Target, a cold-shock DNA-binding domain protein from Stanieria (possibly a single domain of it): MNITPTINYLNLEQNQKVNSLIKEQLNQLESVCHAIQNCYIAIENAHEYQKSGTSYRVTLHLSVAPDQEFLVVRNPDYAQEYESWESIIEDVFTKATHQIIELT

Starting binder, a nanobody numbered sequentially along its chain: QVQLVESGGGLVQAGGSLRLSCAASGSISGITVMGWYRQAPGKERELVAAILLAIGKTYYADSVKGRFTISRDNAKNTVYLQMNSLKPEDTAVYYCAALDLNLFKKYWGQGTQVTVSS

In silico complex, binder last:
């Protein structure tokens, strides 16, 4: 049973390729964890005038039956090379999967 | 019940390689993840590597990325850990684990000792 993610864009316009990426990432996780009940993801451009590093904050929150909650936050990092929001989204899902594995 | 049998541990010189094997048997149809944990003396057991069985996606601890590779024989219920460029810090008992992420259940093997001498 596939759930629909709640996707919130902050200081950014909605992007259908990014919506599709998020859905694919969630589908991959659902293939091994059928107990996911809710997926919320927020993508924020925290500093729209930043010329180097990454200004994105991505927050992923998963609710997993019966009462497990997983939170992953990637904060802006202006000291490293630019990283696309697509790459950051993939990373937060990877980290969330790792947390589920570790907690189990 | 799930049973896990590890093999392949031993003593090796720093810079060397070992390959661990873990064979799973029993009621394994609900198992969604297999992986390797390790526990050094006086330390907590830590995740080393895992593989999602349905899609083959792998996960690694930062301390072993680029040096260790987890793999699975799709025709058998066996996972492997190829350990290259071994360091004394890798010395630990290595445990195979099988996880059912839907029931939040984890099954352990008995462990195999890996000792890396300098």
């Amino acid at each position: 049973m596939n759930i629909t993610p709640t996707i919130n864009y902050l200081n950014l316009e909605q992007n259908q390729k990014v919506n599709s990426l998020i859905k694919e990432q969630l589908n991959q996780l659902e293939s091994v964890c059928h107990a996911i009940q809710n997926c919320y993801i927020a993508i924020e451009n925290a500093h729209e005038y930043q010329k180097s590093g990454t200004s994105y904050r991505v927050t992923l929150h998963l609710s997993v039956a019966p009462d497990q909650e997983f939170l992953v936050v990637r904060n802006p990092d202006y000291a490293q090379e630019y990283e696309s929001w697509e790459s950051i989204i993939e990373d937060v899902f990877t980290k969330a999967t790792h947390q589920i594995i570790e907690l189990t | 019940q799930v049973q896990l049998v590890e093999s392949g541990g031993g003593l090796v010189q720093a810079g060397g390689s070992l390959r661990l094997s873990c064979a799973a048997s029993g009621s394994i149809s609900g198992i969604t993840v297999m992986g390797w944990y390790r526990q050094a003396p006086g330390k907590e057991r830590e995740l080393v590597a895992a593989i999602l069985l349905a899609i083959g996606k792998t996960y690694y601890a930062d301390s072993v990325k680029g040096r260790f590779t987890i793999s699975r024989d799709n025709a058998k219920n066996t996972v492997y850990l190829q350990m290259n460029s071994l360091k004394p810090e890798d010395t630990a008992v290595y445990y195979c684990a099988a996880l059912d992420l839907n029931l939040f259940k984890k099954y352990w093997g008995q462990g195999t000792q890996v000792t890396v001498s300098s």

The site took in the target's helical stretch from Gln25 to Val32, the loop after it, strand residues Val64, Gln68 and Phe70, and the last helix from Thr94 to the terminal Thr104. All structures and outcomes here were computed, not measured.

The first design made K106R in CDR3, where the lysine lay against the target's Thr104 and hydrogen-bonded to its backbone. This binder was predicted to grip about as well as the start, which stayed the best. Arginine kept the hydrogen bond but not the packing, so another long, positive side chain seemed tolerable.

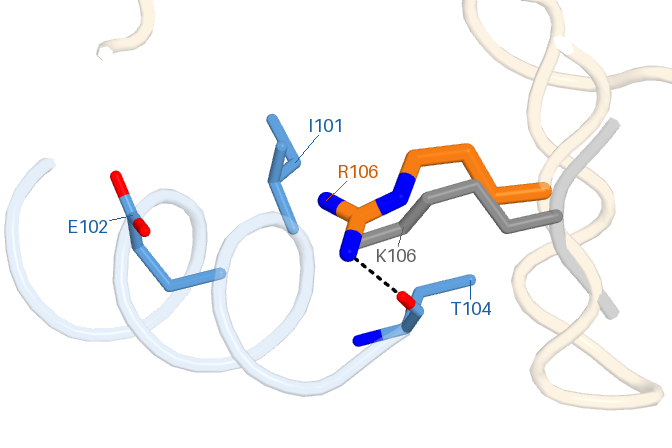
K106R near the target's Ile101, Glu102 and Thr104, with the old side chain gray, the new one orange and target residues blue. Only one of the repeated predictions is pictured each time, with dashes for its possible hydrogen bonds; some don't hold up in repeat predictions, and the text doesn't count them.

A50I+L101W changed a CDR2 alanine that grazed the target's Ile101 and a CDR3 leucine that rested on its Val32, Ile100, Ile101 and Thr104. In prediction, the binder underperformed the start. It could not be placed reliably, perhaps because one or both larger side chains crowded the interface.

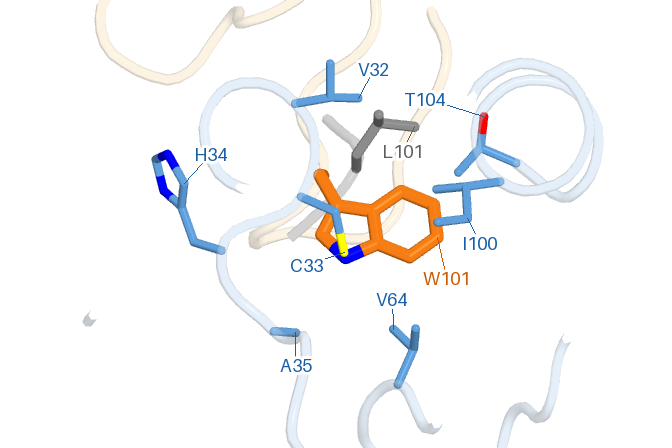
L101W near the target's Val32, Ile100 and Thr104.

D100N+L101V altered the same leucine and the aspartate beside it, which only brushed the target's Thr104. The pair strengthened predicted binding and was carried forward. Asn100 remained peripheral, while the binder's Val101 sat on the target's Val32 and Cys33 and the binder's Val33 also reached Val32. A closer fit or the lost negative charge could have been responsible.

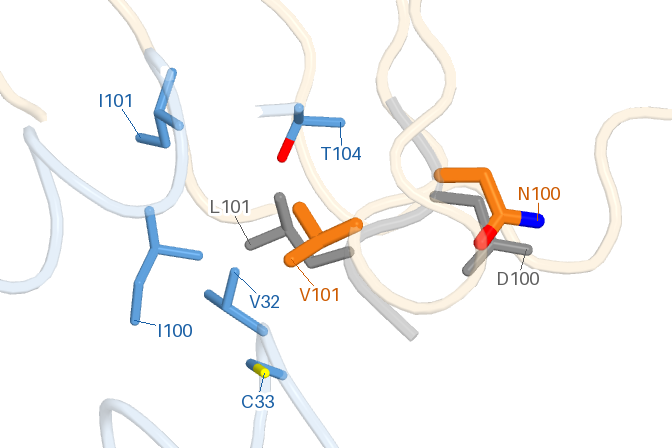
D100N+L101V near the target's Val32, Cys33 and Thr104.

K106V replaced the lysine, which now hydrogen-bonded to the backbone of the target's Ile101 and still touched Thr104. The modelled interface was worse than that of the best design so far. No dependable binding position emerged, probably because valine lacks the reach and charge to engage the helix end.

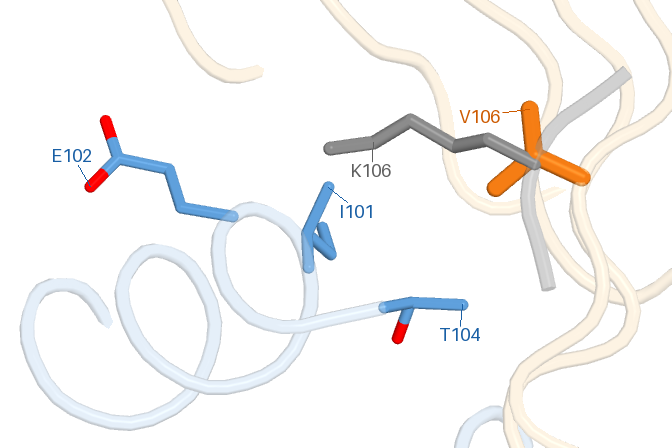
K106V near the target's Ile101, Glu102 and Thr104.

F104W enlarged a CDR3 ring that lay on the target's Gln68 and Leu103. This binder was expected to grip better and became the best design so far. Tryptophan kept those contacts and added Val64, Phe70, Ile100 and Thr104, its broader ring apparently filling a mostly hydrophobic patch between strands and helix.

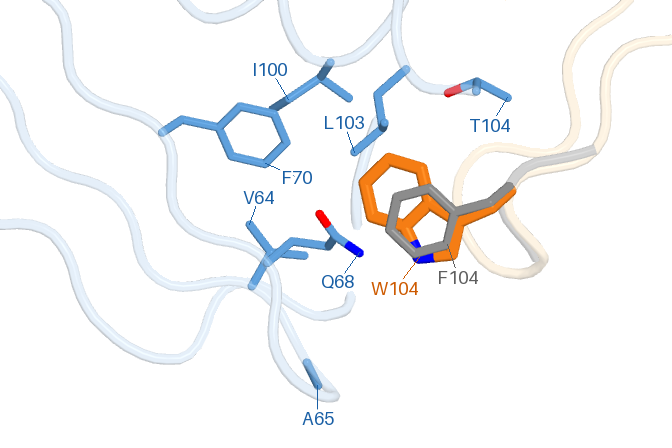
F104W near the target's Val64, Gln68, Phe70, Ile100 and Leu103.

T32I+N102D changed two hydrogen-bonding residues. The binder's Thr32, in CDR1, touched the target's Val32 and bonded to its backbone, while the binder's Asn102 lay against the target's His34 and bonded to its backbone and side chain. The prediction fell far below the best design so far, with no reliable placement. Both changes removed a side-chain hydrogen-bond donor, and either might have mattered.

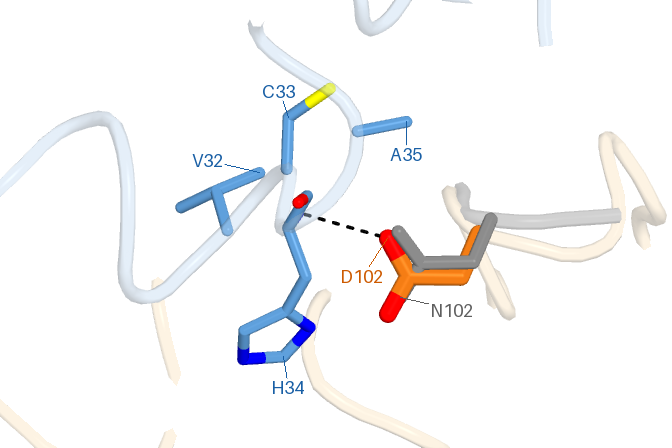
N102D near the target's Val32, Cys33 and His34.

Y59N+W104F shrank a CDR2 tyrosine lying on the target's Thr94, Thr97 and His98, and returned the tryptophan on the hydrophobic patch to phenylalanine. Predicted binding weakened greatly. Both new residues only skimmed the target, and hydrogen bonds from the binder's Asn102 and Lys106 were lost. Removing two broad rings probably loosened the whole interface, though the tyrosine's share was not isolated.

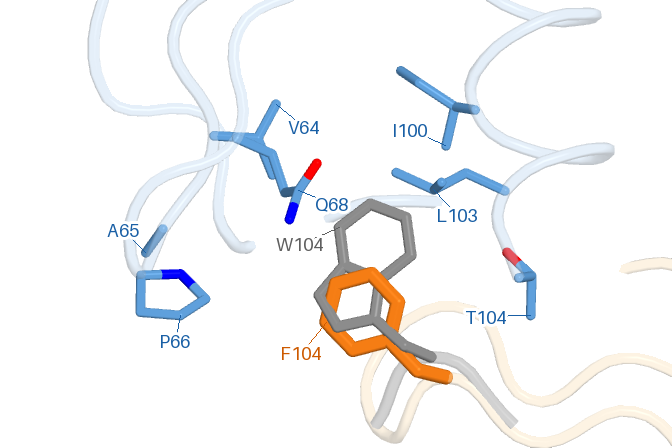
W104F near the target's Val64, Ala65, Leu103 and Thr104.

K105R changed a CDR3 lysine that hardly reached the target's Thr104. The computed interface was about equal to that of the best design so far, which was retained. Arginine was just as marginal, as would suit a position at the rim.

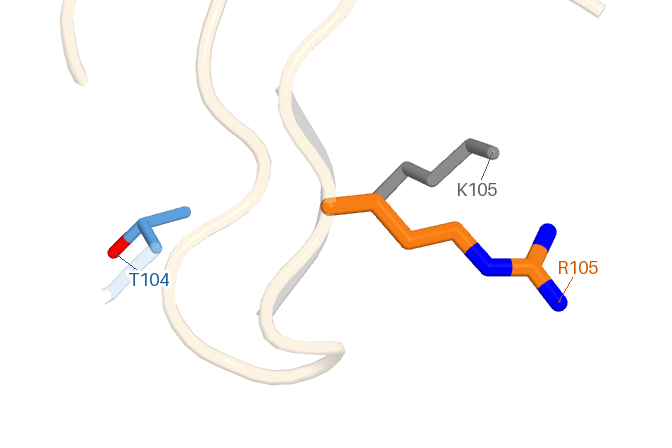
K105R near the target's Thr104.

A54K lengthened a CDR2 alanine that grazed the target's Ser31. The predicted grip was about the same, and the change was not kept. Lysine did settle against Ser31, but that contact from a flexible chain seemed to add little.

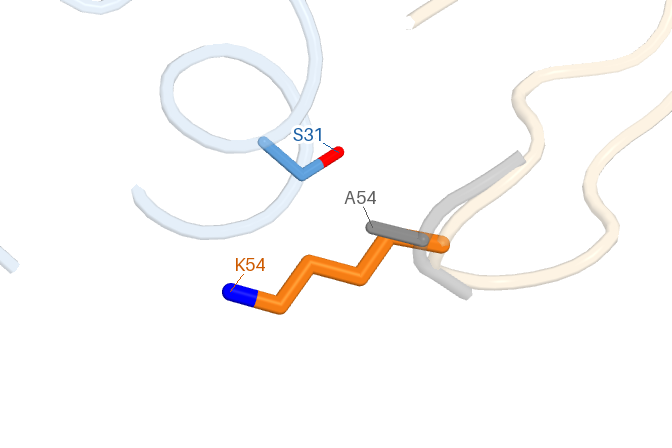
A54K near the target's Ser31.

W104H+K106N replaced the tryptophan on the hydrophobic patch and the lysine bonded to the backbone of the target's Ile101. In the model, this binder badly underperformed the best design so far and found no convincing position. Histidine offers less hydrophobic surface and asparagine is short and neutral, so both contacts may have suffered.

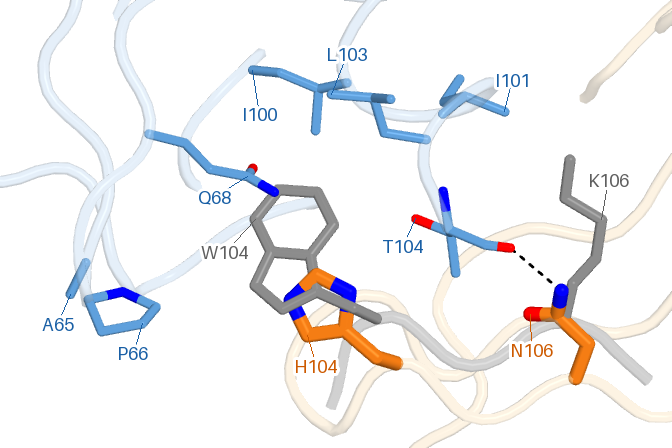
W104H+K106N near the target's Gln68, Ile100, Ile101 and Leu103.

K106Q changed only that lysine, with its contacts to the target's Ile101 and Thr104. It sharply weakened predicted binding, leaving the placement uncertain. Glutamine can donate hydrogen bonds but is neutral. With arginine tolerated earlier and valine not, this suggested a need for positive charge near the helix's exposed carbonyls and the target's Glu102.

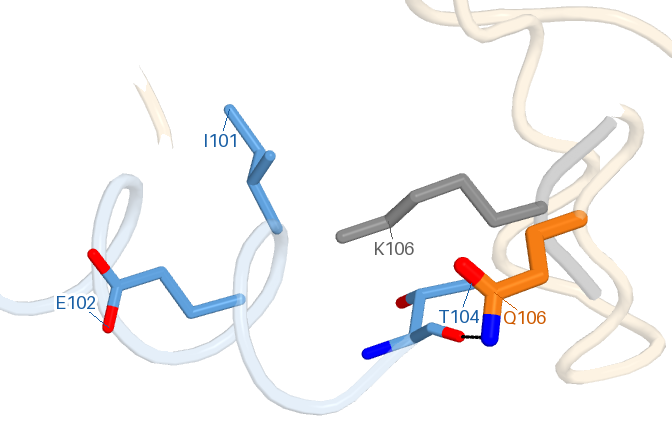
K106Q near the target's Ile101, Glu102 and Thr104.

T32I, on its own, replaced the threonine bonded to the backbone of the target's Val32. The modelled interface was far worse than that of the best design so far, with no trustworthy placement. Isoleucine has no hydroxyl and may have left that backbone without a partner. This change was enough to account for the T32I+N102D result, so the effect of N102D remained unknown.

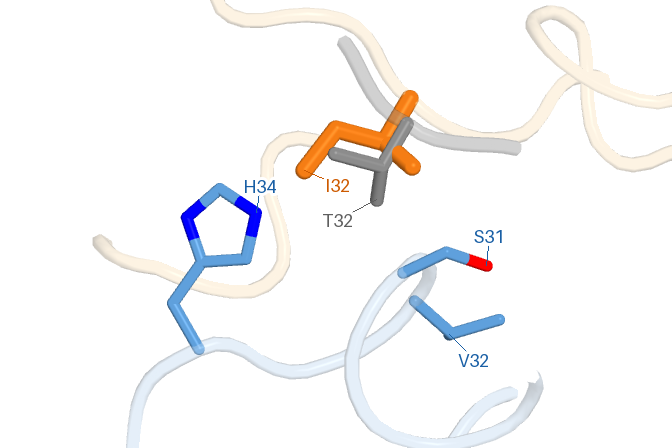
T32I near the target's Ser31, Val32 and His34.

L99E put an acid in place of a CDR3 leucine resting on the target's Ile101 and Thr104. This binder was predicted to grip less well. Glutamate touched the same residues and the binder gained contacts with the target's Glu102, but its Trp104 came away from the target's Ile100. A charge against hydrophobic Ile101 was probably costly.

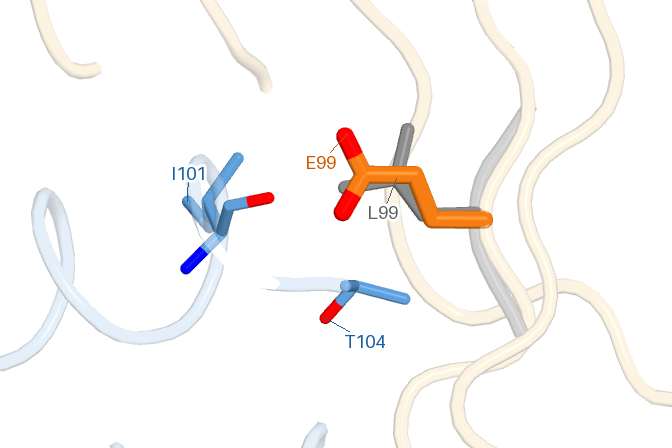
L99E near the target's Ile101 and Thr104.

A54P returned to the alanine that grazed the target's Ser31. In prediction, the binder outperformed the best design so far and took its place. Proline lay against both Ser31 and Val32 of the target, although the binder's Val101 left Val32. Unlike lysine, the compact ring may have added nonpolar contact while stiffening CDR2.

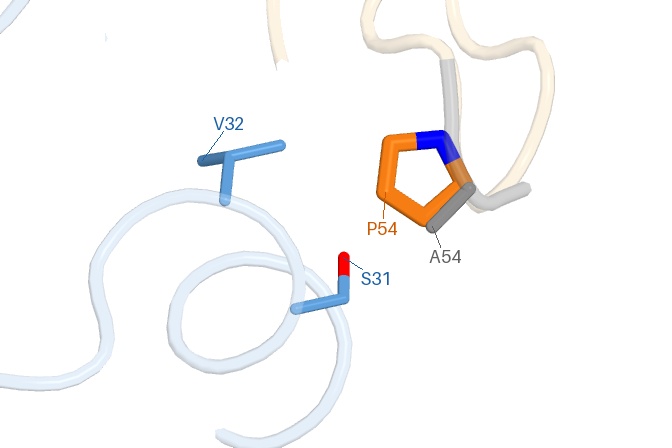
A54P near the target's Ser31 and Val32.

W104E replaced the tryptophan spanning the target's Val64, Phe70, Ile100 and Leu103. It greatly weakened expected binding. Glutamate only brushed the target's Ala65, Pro66, Gln68 and Thr104, presumably too small and too polar to occupy the hydrophobic patch.

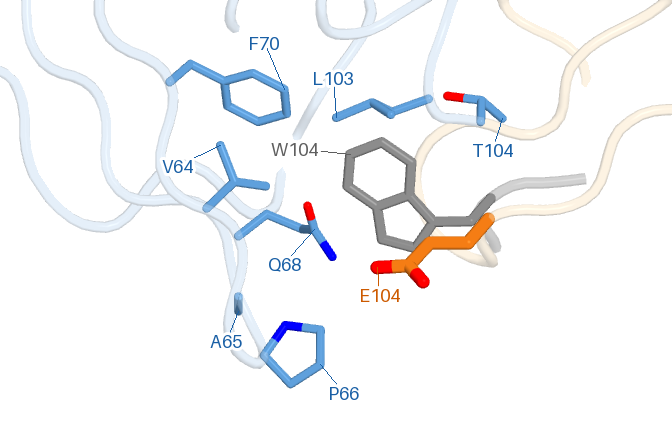
W104E near the target's Val64, Gln68, Phe70 and Leu103.

T32N again changed the threonine that touched and hydrogen-bonded to the target's Val32. The computed interface was better than that of the best design so far, and the change was kept. Asparagine preserved both interactions, and the binder's Val101 regained the target's Val32. The amide may have supplied the polar group that isoleucine lacked, with a better fit than threonine.

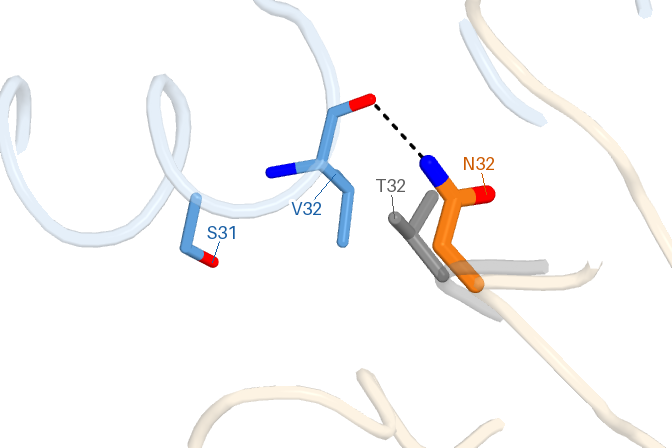
T32N near the target's Ser31 and Val32.

V33P changed a CDR1 valine that sat on the target's Val32 and Ile101. The predicted grip was far worse, and the binder could not be placed with confidence. Proline lacks a backbone NH and restricts the chain, so it may have distorted the end of CDR1 as well as removing valine's packing.

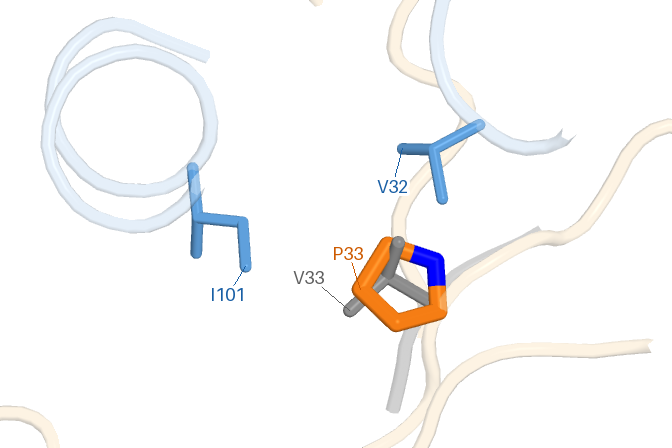
V33P near the target's Val32 and Ile101.

N32E+L99R replaced the asparagine bonded to the target's Val32 and the leucine on its Ile101 and Thr104. The modelled binder fell far short of the best design so far and had no reliable position. Glutamate's side chain cannot normally donate a hydrogen bond, and arginine brought charge to a hydrophobic contact, but their effects could not be separated.

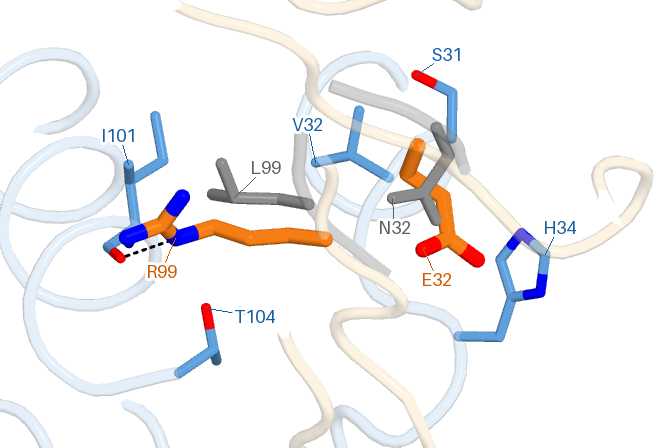
N32E+L99R near the target's Val32, Ile101 and Thr104.

The best design overall carried T32N+A54P+D100N+L101V+F104W. It was predicted to bind far better than the start, with a confidently modelled interface.

Final binder: QVQLVESGGGLVQAGGSLRLSCAASGSISGINVMGWYRQAPGKERELVAAILLPIGKTYYADSVKGRFTISRDNAKNTVYLQMNSLKPEDTAVYYCAALNVNLWKKYWGQGTQVTVSS

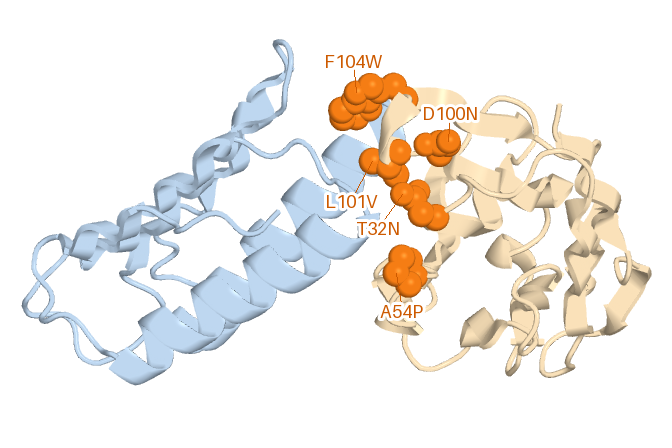
The final complex, with the target pale blue, the binder pale orange and side chains that differ from the start as orange spheres.

The predictions favored a large aromatic at binder position 104, with tryptophan the best of those tried for covering the target's Val64, Phe70, Ile100 and Leu103. Position 106 needed a long, positive side chain at the helix end, and position 32 a small hydrogen-bond donor facing the target's Val32 backbone, preferably asparagine. Around the target's Val32 and Ile101, they favored modest nonpolar residues on the binder: Val33, Pro54, Leu99 and Val101, the last tested only alongside Asn100. The binder's Tyr59 on the last helix and Asn102 at the target's His34 also carried the interface, though neither was changed alone.

The predictions argued against neutral residues at binder position 106, smaller or charged ones at 104, isoleucine at 32, proline at 33, charge at 99, and added bulk at 50 and 101 together.